The starting design was a 125-residue nanobody, set against a GLPGLI family protein from Bacteroidales, possibly a single domain of it. All structures and binding outcomes here were computed, not measured. Numbering runs sequentially along each chain, with no antibody scheme.

Target: MQRDTVRRMATETDSMILRIGASASQFFSRHTFYYDSLWNDPDGRATAEALTLETFRTRDHSKEPRVGTTYDYLYKNYPAGRVTTTNEQFHVACRYDEATPSISWVMADSIRTILGHPCRMATADFRGRHWTAWFATDIPVSDGPWKLGGLPGLILEAYDRGDDYRYTAVRIVESGLDPVTFYCFDGKPFFDTDRRTFLRSQRAFLSGQGNVYDIELIRAIVQSGRRKTYMQREAHRLLFDPLERDY

Starting nanobody: EVQLQASGGGFVQPGGSLRLSCAASGYTISYFDMGWFRQAPGKEREFVSAIDNGVGGYTYYADSVKGRFTISRDNSKNTVYLQMNSLRAEDTATYYCAPAMGRRYLRDVENYDYWGQGTQVTVSS

Co-folded model of the target and the binder:
Amino acid sequence: MQRDTVRRMATETDSMILRIGASASQFFSRHTFYYDSLWNDPDGRATAEALTLETFRTRDHSKEPRVGTTYDYLYKNYPAGRVTTTNEQFHVACRYDEATPSISWVMADSIRTILGHPCRMATADFRGRHWTAWFATDIPVSDGPWKLGGLPGLILEAYDRGDDYRYTAVRIVESGLDPVTFYCFDGKPFFDTDRRTFLRSQRAFLSGQGNVYDIELIRAIVQSGRRKTYMQREAHRLLFDPLERDY
Amino acid sequence: EVQLQASGGGFVQPGGSLRLSCAASGYTISYFDMGWFRQAPGKEREFVSAIDNGVGGYTYYADSVKGRFTISRDNSKNTVYLQMNSLRAEDTATYYCAPAMGRRYLRDVENYDYWGQGTQVTVSS
Repeated sequence: MQRDTVRRMATETDSMILRIGASASQFFSRHTFYYDSLWNDPDGRATAEALTLETFRTRDHSKEPRVGTTYDYLYKNYPAGRVTTTNEQFHVACRYDEATPSISWVMADSIRTILGHPCRMATADFRGRHWTAWFATDIPVSDGPWKLGGLPGLILEAYDRGDDYRYTAVRIVESGLDPVTFYCFDGKPFFDTDRRTFLRSQRAFLSGQGNVYDIELIRAIVQSGRRKTYMQREAHRLLFDPLERDY
Repeated sequence: EVQLQASGGGFVQPGGSLRLSCAASGYTISYFDMGWFRQAPGKEREFVSAIDNGVGGYTYYADSVKGRFTISRDNSKNTVYLQMNSLRAEDTATYYCAPAMGRRYLRDVENYDYWGQGTQVTVSS
């Protein structure tokens, strides 16, 4: 089962994929997947460079390959009982895993139809945000966007109290699907870490305040006082209101 | 502390060969794409070669060195190499290695923010 999902973060929107297999699921940006696929193949890299050069010539960025709103690939119940996250925002492929979150949902009686499915409302506090989720009572799949899940049905819509993050399912596809696949672009090695260390390093790197993470080269680059304009643009997008707040 | 030490330069006659080494300490090169650049006196630093960190081991060369130079890496020794054959007078420069800050634009000097000490290569007729 694949759920095509729109993610809105501040003024940005993204096209997300939730792919559900027999024992595991994955959640990632369609735009980020295209970007990673293109830049990690010699023919694709040449194409990406050509497209980017075209945007400089025409001043039309609509064709430039860019990551979506996140570099994250989530793999749920992979390994069993855990959530694995990969992220290449540092231009180093990082990986961490965590125990599958136990979210304490409070069920409500509210009902709404989403994509033709009867959905019930539930709320929870998770990772420093208060979430509202609408789950399809007729789809007995305990899954959802991002790290959300643990309801007796598939979450078709979720948002936090401030409406700073919103996930909306726009399509459900049940046949002719790719399998749940752990993406390892060109076999690149992962730097293994943990959730809090990764999140703190990400914030420090994107804010230009130094790298508190164990990737020594990133620390040296930040300490040298040199940064690429690209990283400054990405820091601006991602620093205003990070999705997880408990780090 | 992170350090990049390029070595293996020297004086050589035209048509000769040298093998440059770039040993890294304080970080692991297997996580990064790596590049070689060179700078002659009074000139800007220019791209020579790059190697990505994937299992495909894809390599990139400036047109001026293609077919004569070979980049390689040995992650177990935390070292990148540049085998330079059929050297010419115009190859005379200080050679630098550096990690790439992104997997795109590996030929662009602005994609490299951290530079070690270079090694001098002199090819005289």

The nanobody's CDR1 lay against the target's Val92, Pro189, Phe191 and Leu217, while CDR2 met a charged region around Arg45, Asp186 and Lys188. CDR3 stretched from the target's Trp39 and Thr52 across to Ile221. Each trial was compared with the incumbent, the best design up to that point.

The first trial was Asp52Tyr in CDR2, where the aspartate formed a salt bridge with the target's Arg45 and sat near the like-charged Asp186. The mutation hurt predicted binding. The variant could not be placed reliably, so the lost bridge and the added bulk were only possible causes.

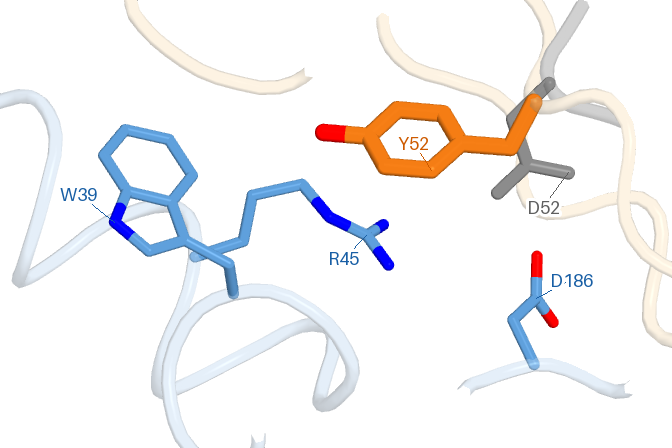
Asp52Tyr near the target's Trp39, Arg45 and Asp186, with the old side chain gray, the new one orange and target residues blue. Here and below, any dashes link polar atoms that lie close in one sampled model; a bond that most other predictions lack is treated as absent in the text.

Arg104 in CDR3 lay against the target's Trp39 and paired with Glu64. Introducing Arg104Val brought a decline in predicted binding, again with no dependable pose. Short, uncharged valine presumably could not replace a side chain that both covered an aromatic ring and reached an acid.

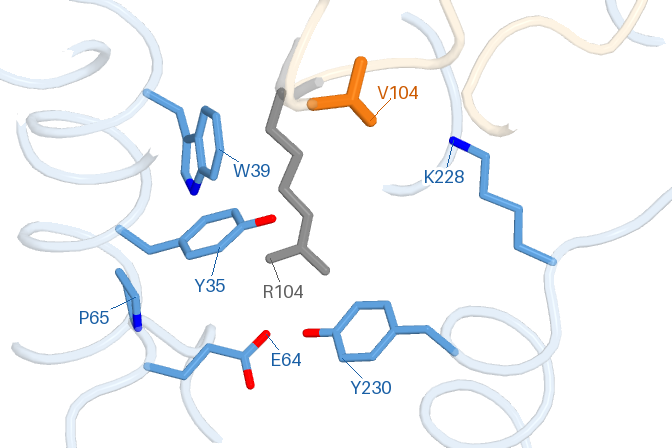
Arg104Val with the target's Tyr35, Trp39 and Glu64.

Tyr105Phe removed the hydroxyl from a CDR3 ring that touched the target's Thr52. Predicted binding strength was higher than for the incumbent, and the mutation was carried forward. The phenylalanine nestled among the target's Trp39, Glu49, Thr52 and Leu53, suggesting that in this pose the less polar ring settled more fully against the helices.

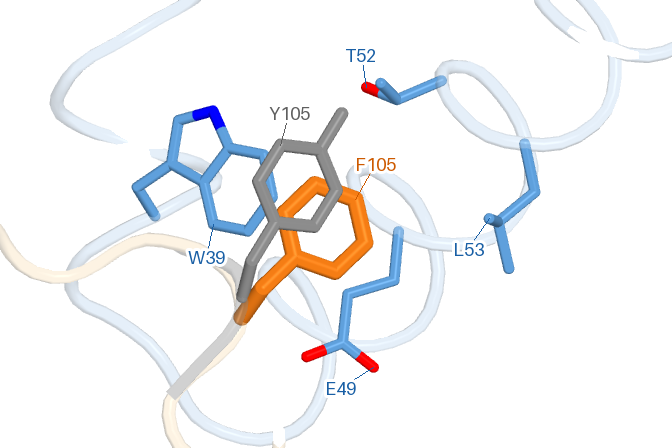
Tyr105Phe with the target's Trp39, Glu49, Thr52 and Leu53.

Ser30Arg, Gly102Leu and Asn111Asp came together. Ser30 had grazed the target's Pro189, Gly102 had brushed His91, and Asn111 had no steady partner. The combination badly hurt predicted binding and left the placement uncertain. Leucine may have crowded a spot suited to glycine, but no mutation could be singled out.

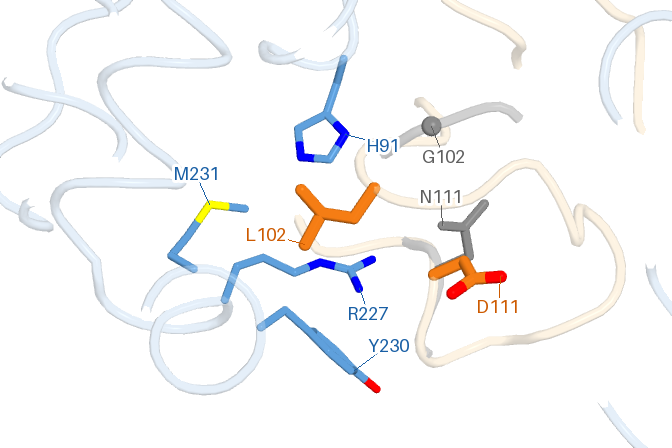
Gly102Leu and Asn111Asp, laid onto the earlier design's pose, near the target's His91, Arg227 and Tyr230.

Asp52Tyr was then tried with Phe105 present, where the aspartate remained near the target's Asp186 but no longer bridged to Arg45. The result was a decline in modelled binding. Tyr52 leaned on Arg45, and the binder's Arg107 gained a salt bridge to Glu49, but framework Tyr60 lost its hydrogen bond to Arg45 and Arg103 left Trp39. The large ring may have disturbed its neighbours enough to outweigh any relief of charge repulsion.

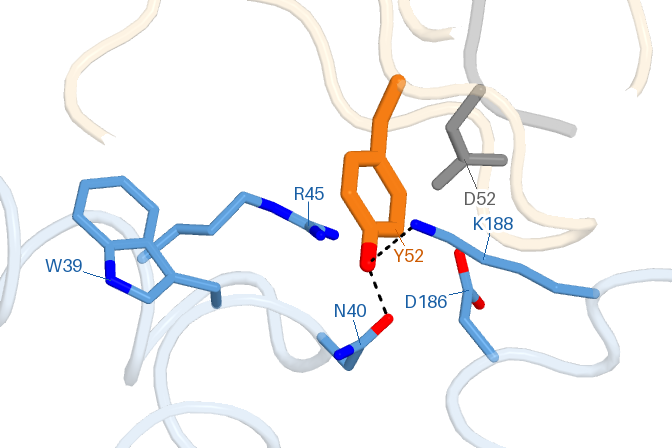
Asp52Tyr with the target's Arg45, Asp186 and Lys188.

The next trial paired Asp52Tyr with Met101Phe, replacing the aspartate near the target's Asp186 and a CDR3 methionine resting on Ile221. Predicted binding strength was lower than for the incumbent. Phe101 reached the target's Phe205, Ile221 and Arg227, and Tyr52 again met Arg45, while the binder's Tyr58 left Pro42 and Arg103 left Trp39. Since Asp52Tyr had lost on its own, this said little about Phe101 except that it provided no rescue.

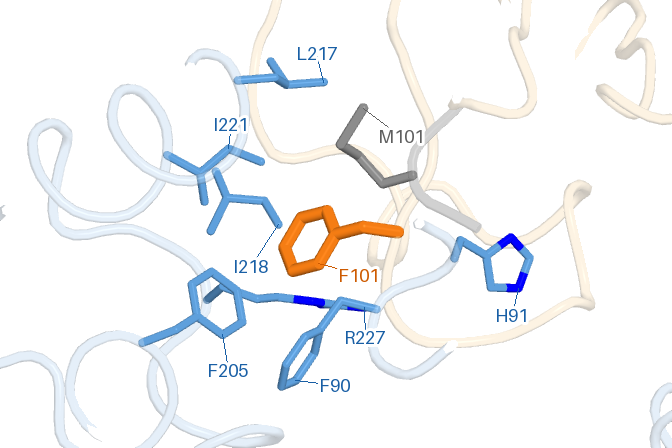
Met101Phe with the target's Phe205, Ile221 and Arg227.

Tyr114Trp enlarged a ring at the end of CDR3 that lay on the target's Leu217 and Ile221. It hurt predicted binding. The tryptophan only skimmed Ser224, although the binder's Asp33 gained a salt bridge to Lys188. The indole probably fitted poorly on the hydrophobic helix face that tyrosine had covered.

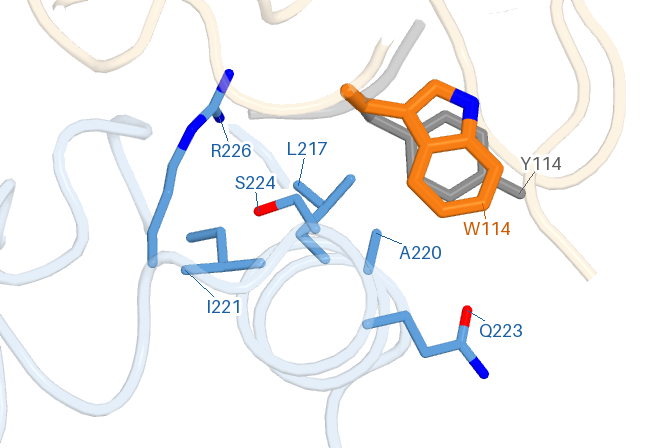
Tyr114Trp with the target's Leu217, Ile221 and Ser224.

Phe32 in CDR1 sat among the target's Val92, Ile215 and Leu217, whereas Leu106 in CDR3 made only glancing contact with Arg45. Introducing Phe32Gly and Leu106Phe gave a steep decline in predicted binding and no trustworthy placement. Stripping a ring from a hydrophobic cluster seemed a likely cause, though the mutations were not tested separately.

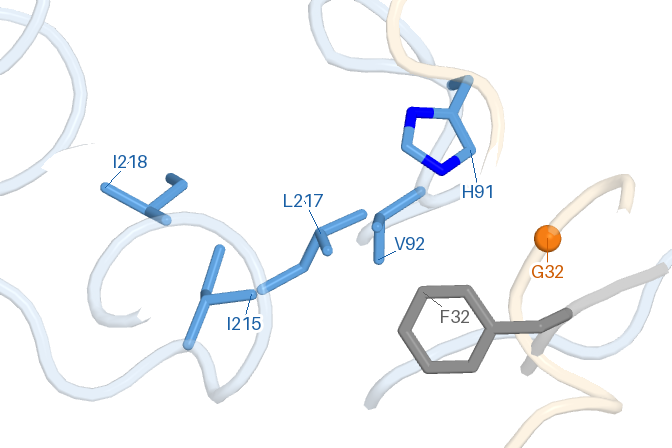
Phe32Gly with the target's Val92, Ile215 and Leu217.

Gly26Ser, Gly56Arg and Val109Pro formed the next trial. The glycines lightly touched the target's Glu216 and Asp186, respectively, and Val109 had no consistent contact. Modelled binding strength was higher than for the incumbent, and all three were kept. Arg56 lay along Asp186, forming a salt bridge and a backbone hydrogen bond, while Ser26 and Pro109 had no steady partners. The binder's Arg103 also traded Trp39 for Glu88. A positive charge beside that aspartate was the most visible explanation, but the other mutations could have helped by shaping their loops.

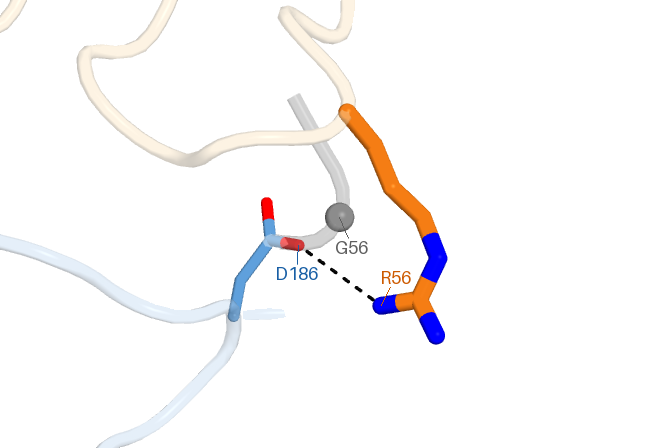
Gly56Arg with the target's Asp186.

Phe105Tyr put the hydroxyl back on the ring that now touched the target's Trp39, Glu49 and Thr52. It hurt predicted binding severely. Of those partners the tyrosine kept only Thr52, while the binder's Arg103 picked up Asn40. As in the starting design, tyrosine seemed to seat incompletely with the loop arranged this way.

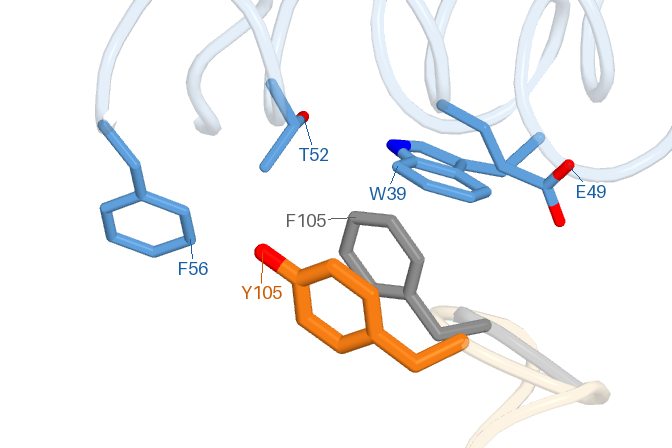
Phe105Tyr with the target's Trp39, Glu49 and Thr52.

Ser26Arg, Ser30Phe and Phe105Leu replaced a serine with no steady contact, another at the edge of the target's Pro189, and the ring against Trp39, Glu49 and Thr52. What followed was a large decline in predicted binding. Arg26 brushed Glu216 and Phe30 covered Pro189, but Leu105 retained only Glu49. The binder's Arg56 also lost its packing and backbone hydrogen bond with Asp186. Leucine may have been too small to span its site, though the CDR1 mutations could share the blame.

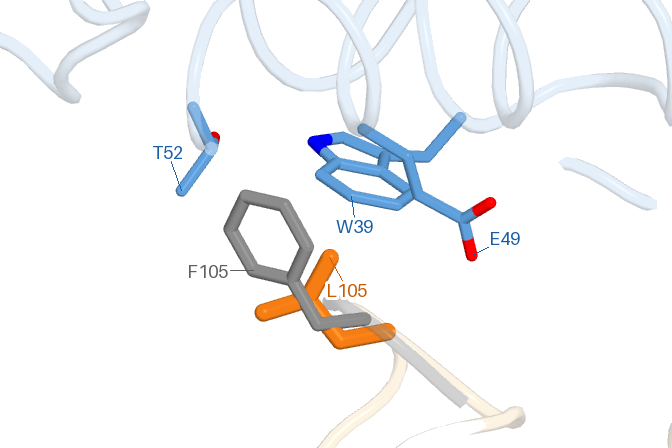
Phe105Leu with the target's Trp39, Glu49 and Thr52.

Leu106Arg changed a CDR3 residue that by now rested against the target's Arg45. Predicted binding strength was far below the incumbent's. The new arginine sat close to the target's Arg45 and Lys188, and the pose moved: the binder's Phe105 left Trp39, and Arg103 lost its backbone hydrogen bond to Arg45. Repulsion between positive charges was the likely cause.

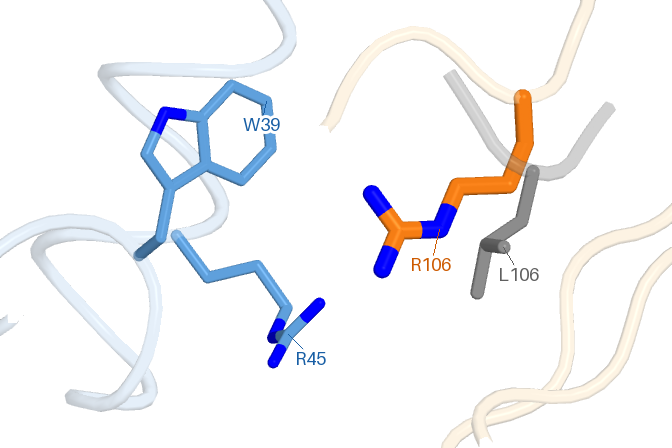
Leu106Arg with the target's Trp39 and Arg45.

Phe32Trp enlarged the CDR1 ring, which in this incumbent touched the target's Val92 and Ile221. The mutation hurt predicted binding. Tryptophan kept Val92 but exchanged Ile221 for His91. Together with the earlier glycine variant, this suggested a site suited to a ring of phenylalanine's size.

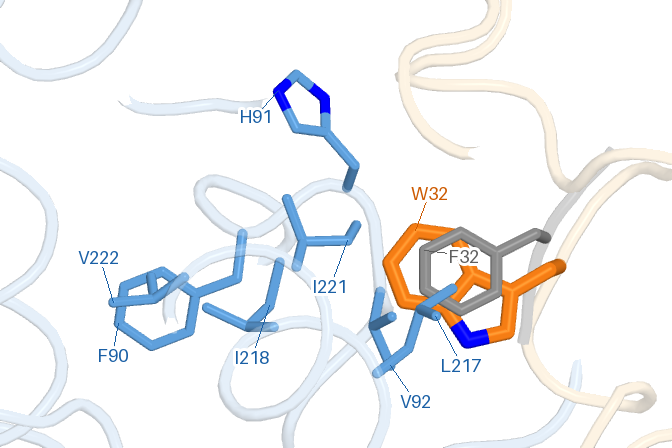
Phe32Trp with the target's His91, Val92 and Ile221.

Phe105Tyr was next combined with Asp113Pro. The phenylalanine lay against the target's Trp39, Glu49 and Thr52, and Asp113 had no stable contact. Introducing the pair improved predicted binding, and it became the incumbent. The pose shifted, with Tyr105 holding all of phenylalanine's partners and Pro113 meeting the target's Tyr230. The binder's Pro99 gained Ile221 and Met101 gained Ile218, although Tyr31 left Val92 and Arg103 loosened from Arg45 and Glu88.

Because Phe105Tyr alone had fared much worse on the same incumbent, Asp113Pro accounted for the difference. Proline restricts the backbone, and it may have set CDR3 in a shape that accommodated tyrosine. It was never tested alongside Phe105.

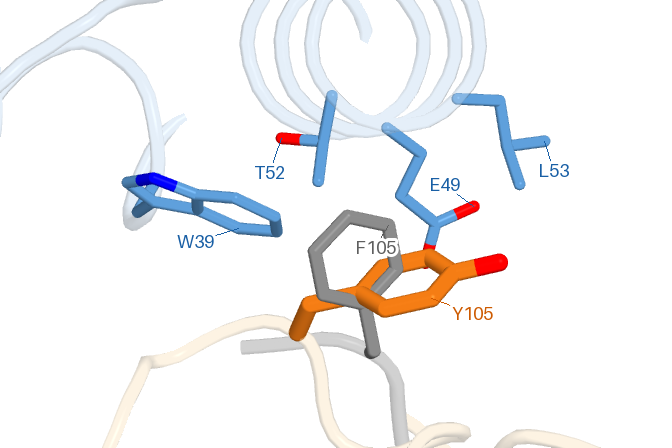
Phe105Tyr with the target's Trp39, Glu49, Thr52 and Leu53.

Asp52Tyr, Met101Phe and Asn111Ser were applied together. Asp52 was still near the target's Asp186, Met101 lay on Ile218, and Asn111 had no steady partner. Computed binding strength was lower than for the incumbent. Tyr52 packed against and hydrogen-bonded to Arg45, Phe101 met Phe90, Val92 and Ile218, and Ser111 found no lasting contact. The pose moved, however, and the binder's Tyr27 and Phe32 both lost Leu217. The new rings may have gained their contacts at CDR1's expense, but the individual effects could not be separated.

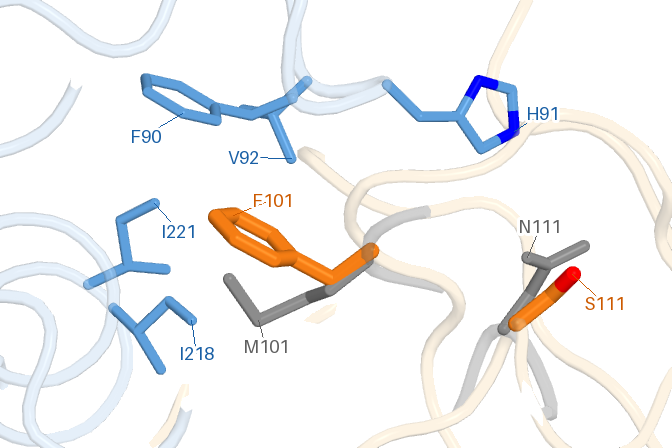
Met101Phe and Asn111Ser with the target's Phe90, Val92 and Ile218.

The best design overall came from the trial pairing Phe105Tyr with Asp113Pro. It differed from the start by Gly26Ser, Gly56Arg, Val109Pro and Asp113Pro, with position 105 back at tyrosine. Its predicted binding was far better than the starting design's, though the modelled interface was only moderately certain.

Final nanobody: EVQLQASGGGFVQPGGSLRLSCAASSYTISYFDMGWFRQAPGKEREFVSAIDNGVRGYTYYADSVKGRFTISRDNSKNTVYLQMNSLRAEDTATYYCAPAMGRRYLRDPENYPYWGQGTQVTVSS

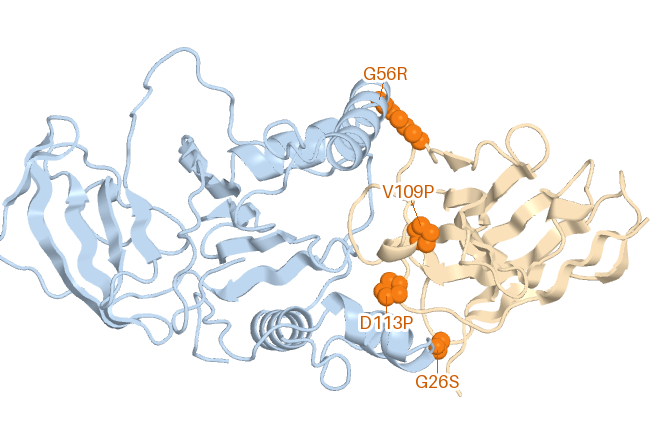
The whole final complex, with the target pale blue, the binder pale orange and side chains that differ from the start as orange spheres.

The predictions favored hydrophobic cover over the target's Val92 and the helix face bearing Leu217, Ile218 and Ile221, supplied by the binder's Tyr27, Phe32, Pro99, Met101 and Tyr114, with Tyr31 extending onto the Pro189 to Phe191 loop. Against the target's Trp39, Glu49 and Thr52 they favored an aromatic ring at binder position 105: phenylalanine with Asp113, or tyrosine with Pro113 resting on the target's Tyr230. Arginines suited the acidic positions. In the final model the binder's Arg56 lay along Asp186, Arg103 paired with Glu64, Arg104 with Asp36 and Glu88, and Arg107 with Glu49, while Tyr58 and Tyr60 held the target's Arg45.

The predictions disfavored tryptophan at binder positions 32 and 114, valine at 104, and a positive charge at 106 beside the target's Arg45 and Lys188. Every variant with Tyr52 lost ground, even though the aspartate it replaced sat near a like charge. Variants carrying Gly32, Phe101, Leu102 or Leu105 also lost, but only in combinations, so those substitutions remained suspects with their own effects unresolved.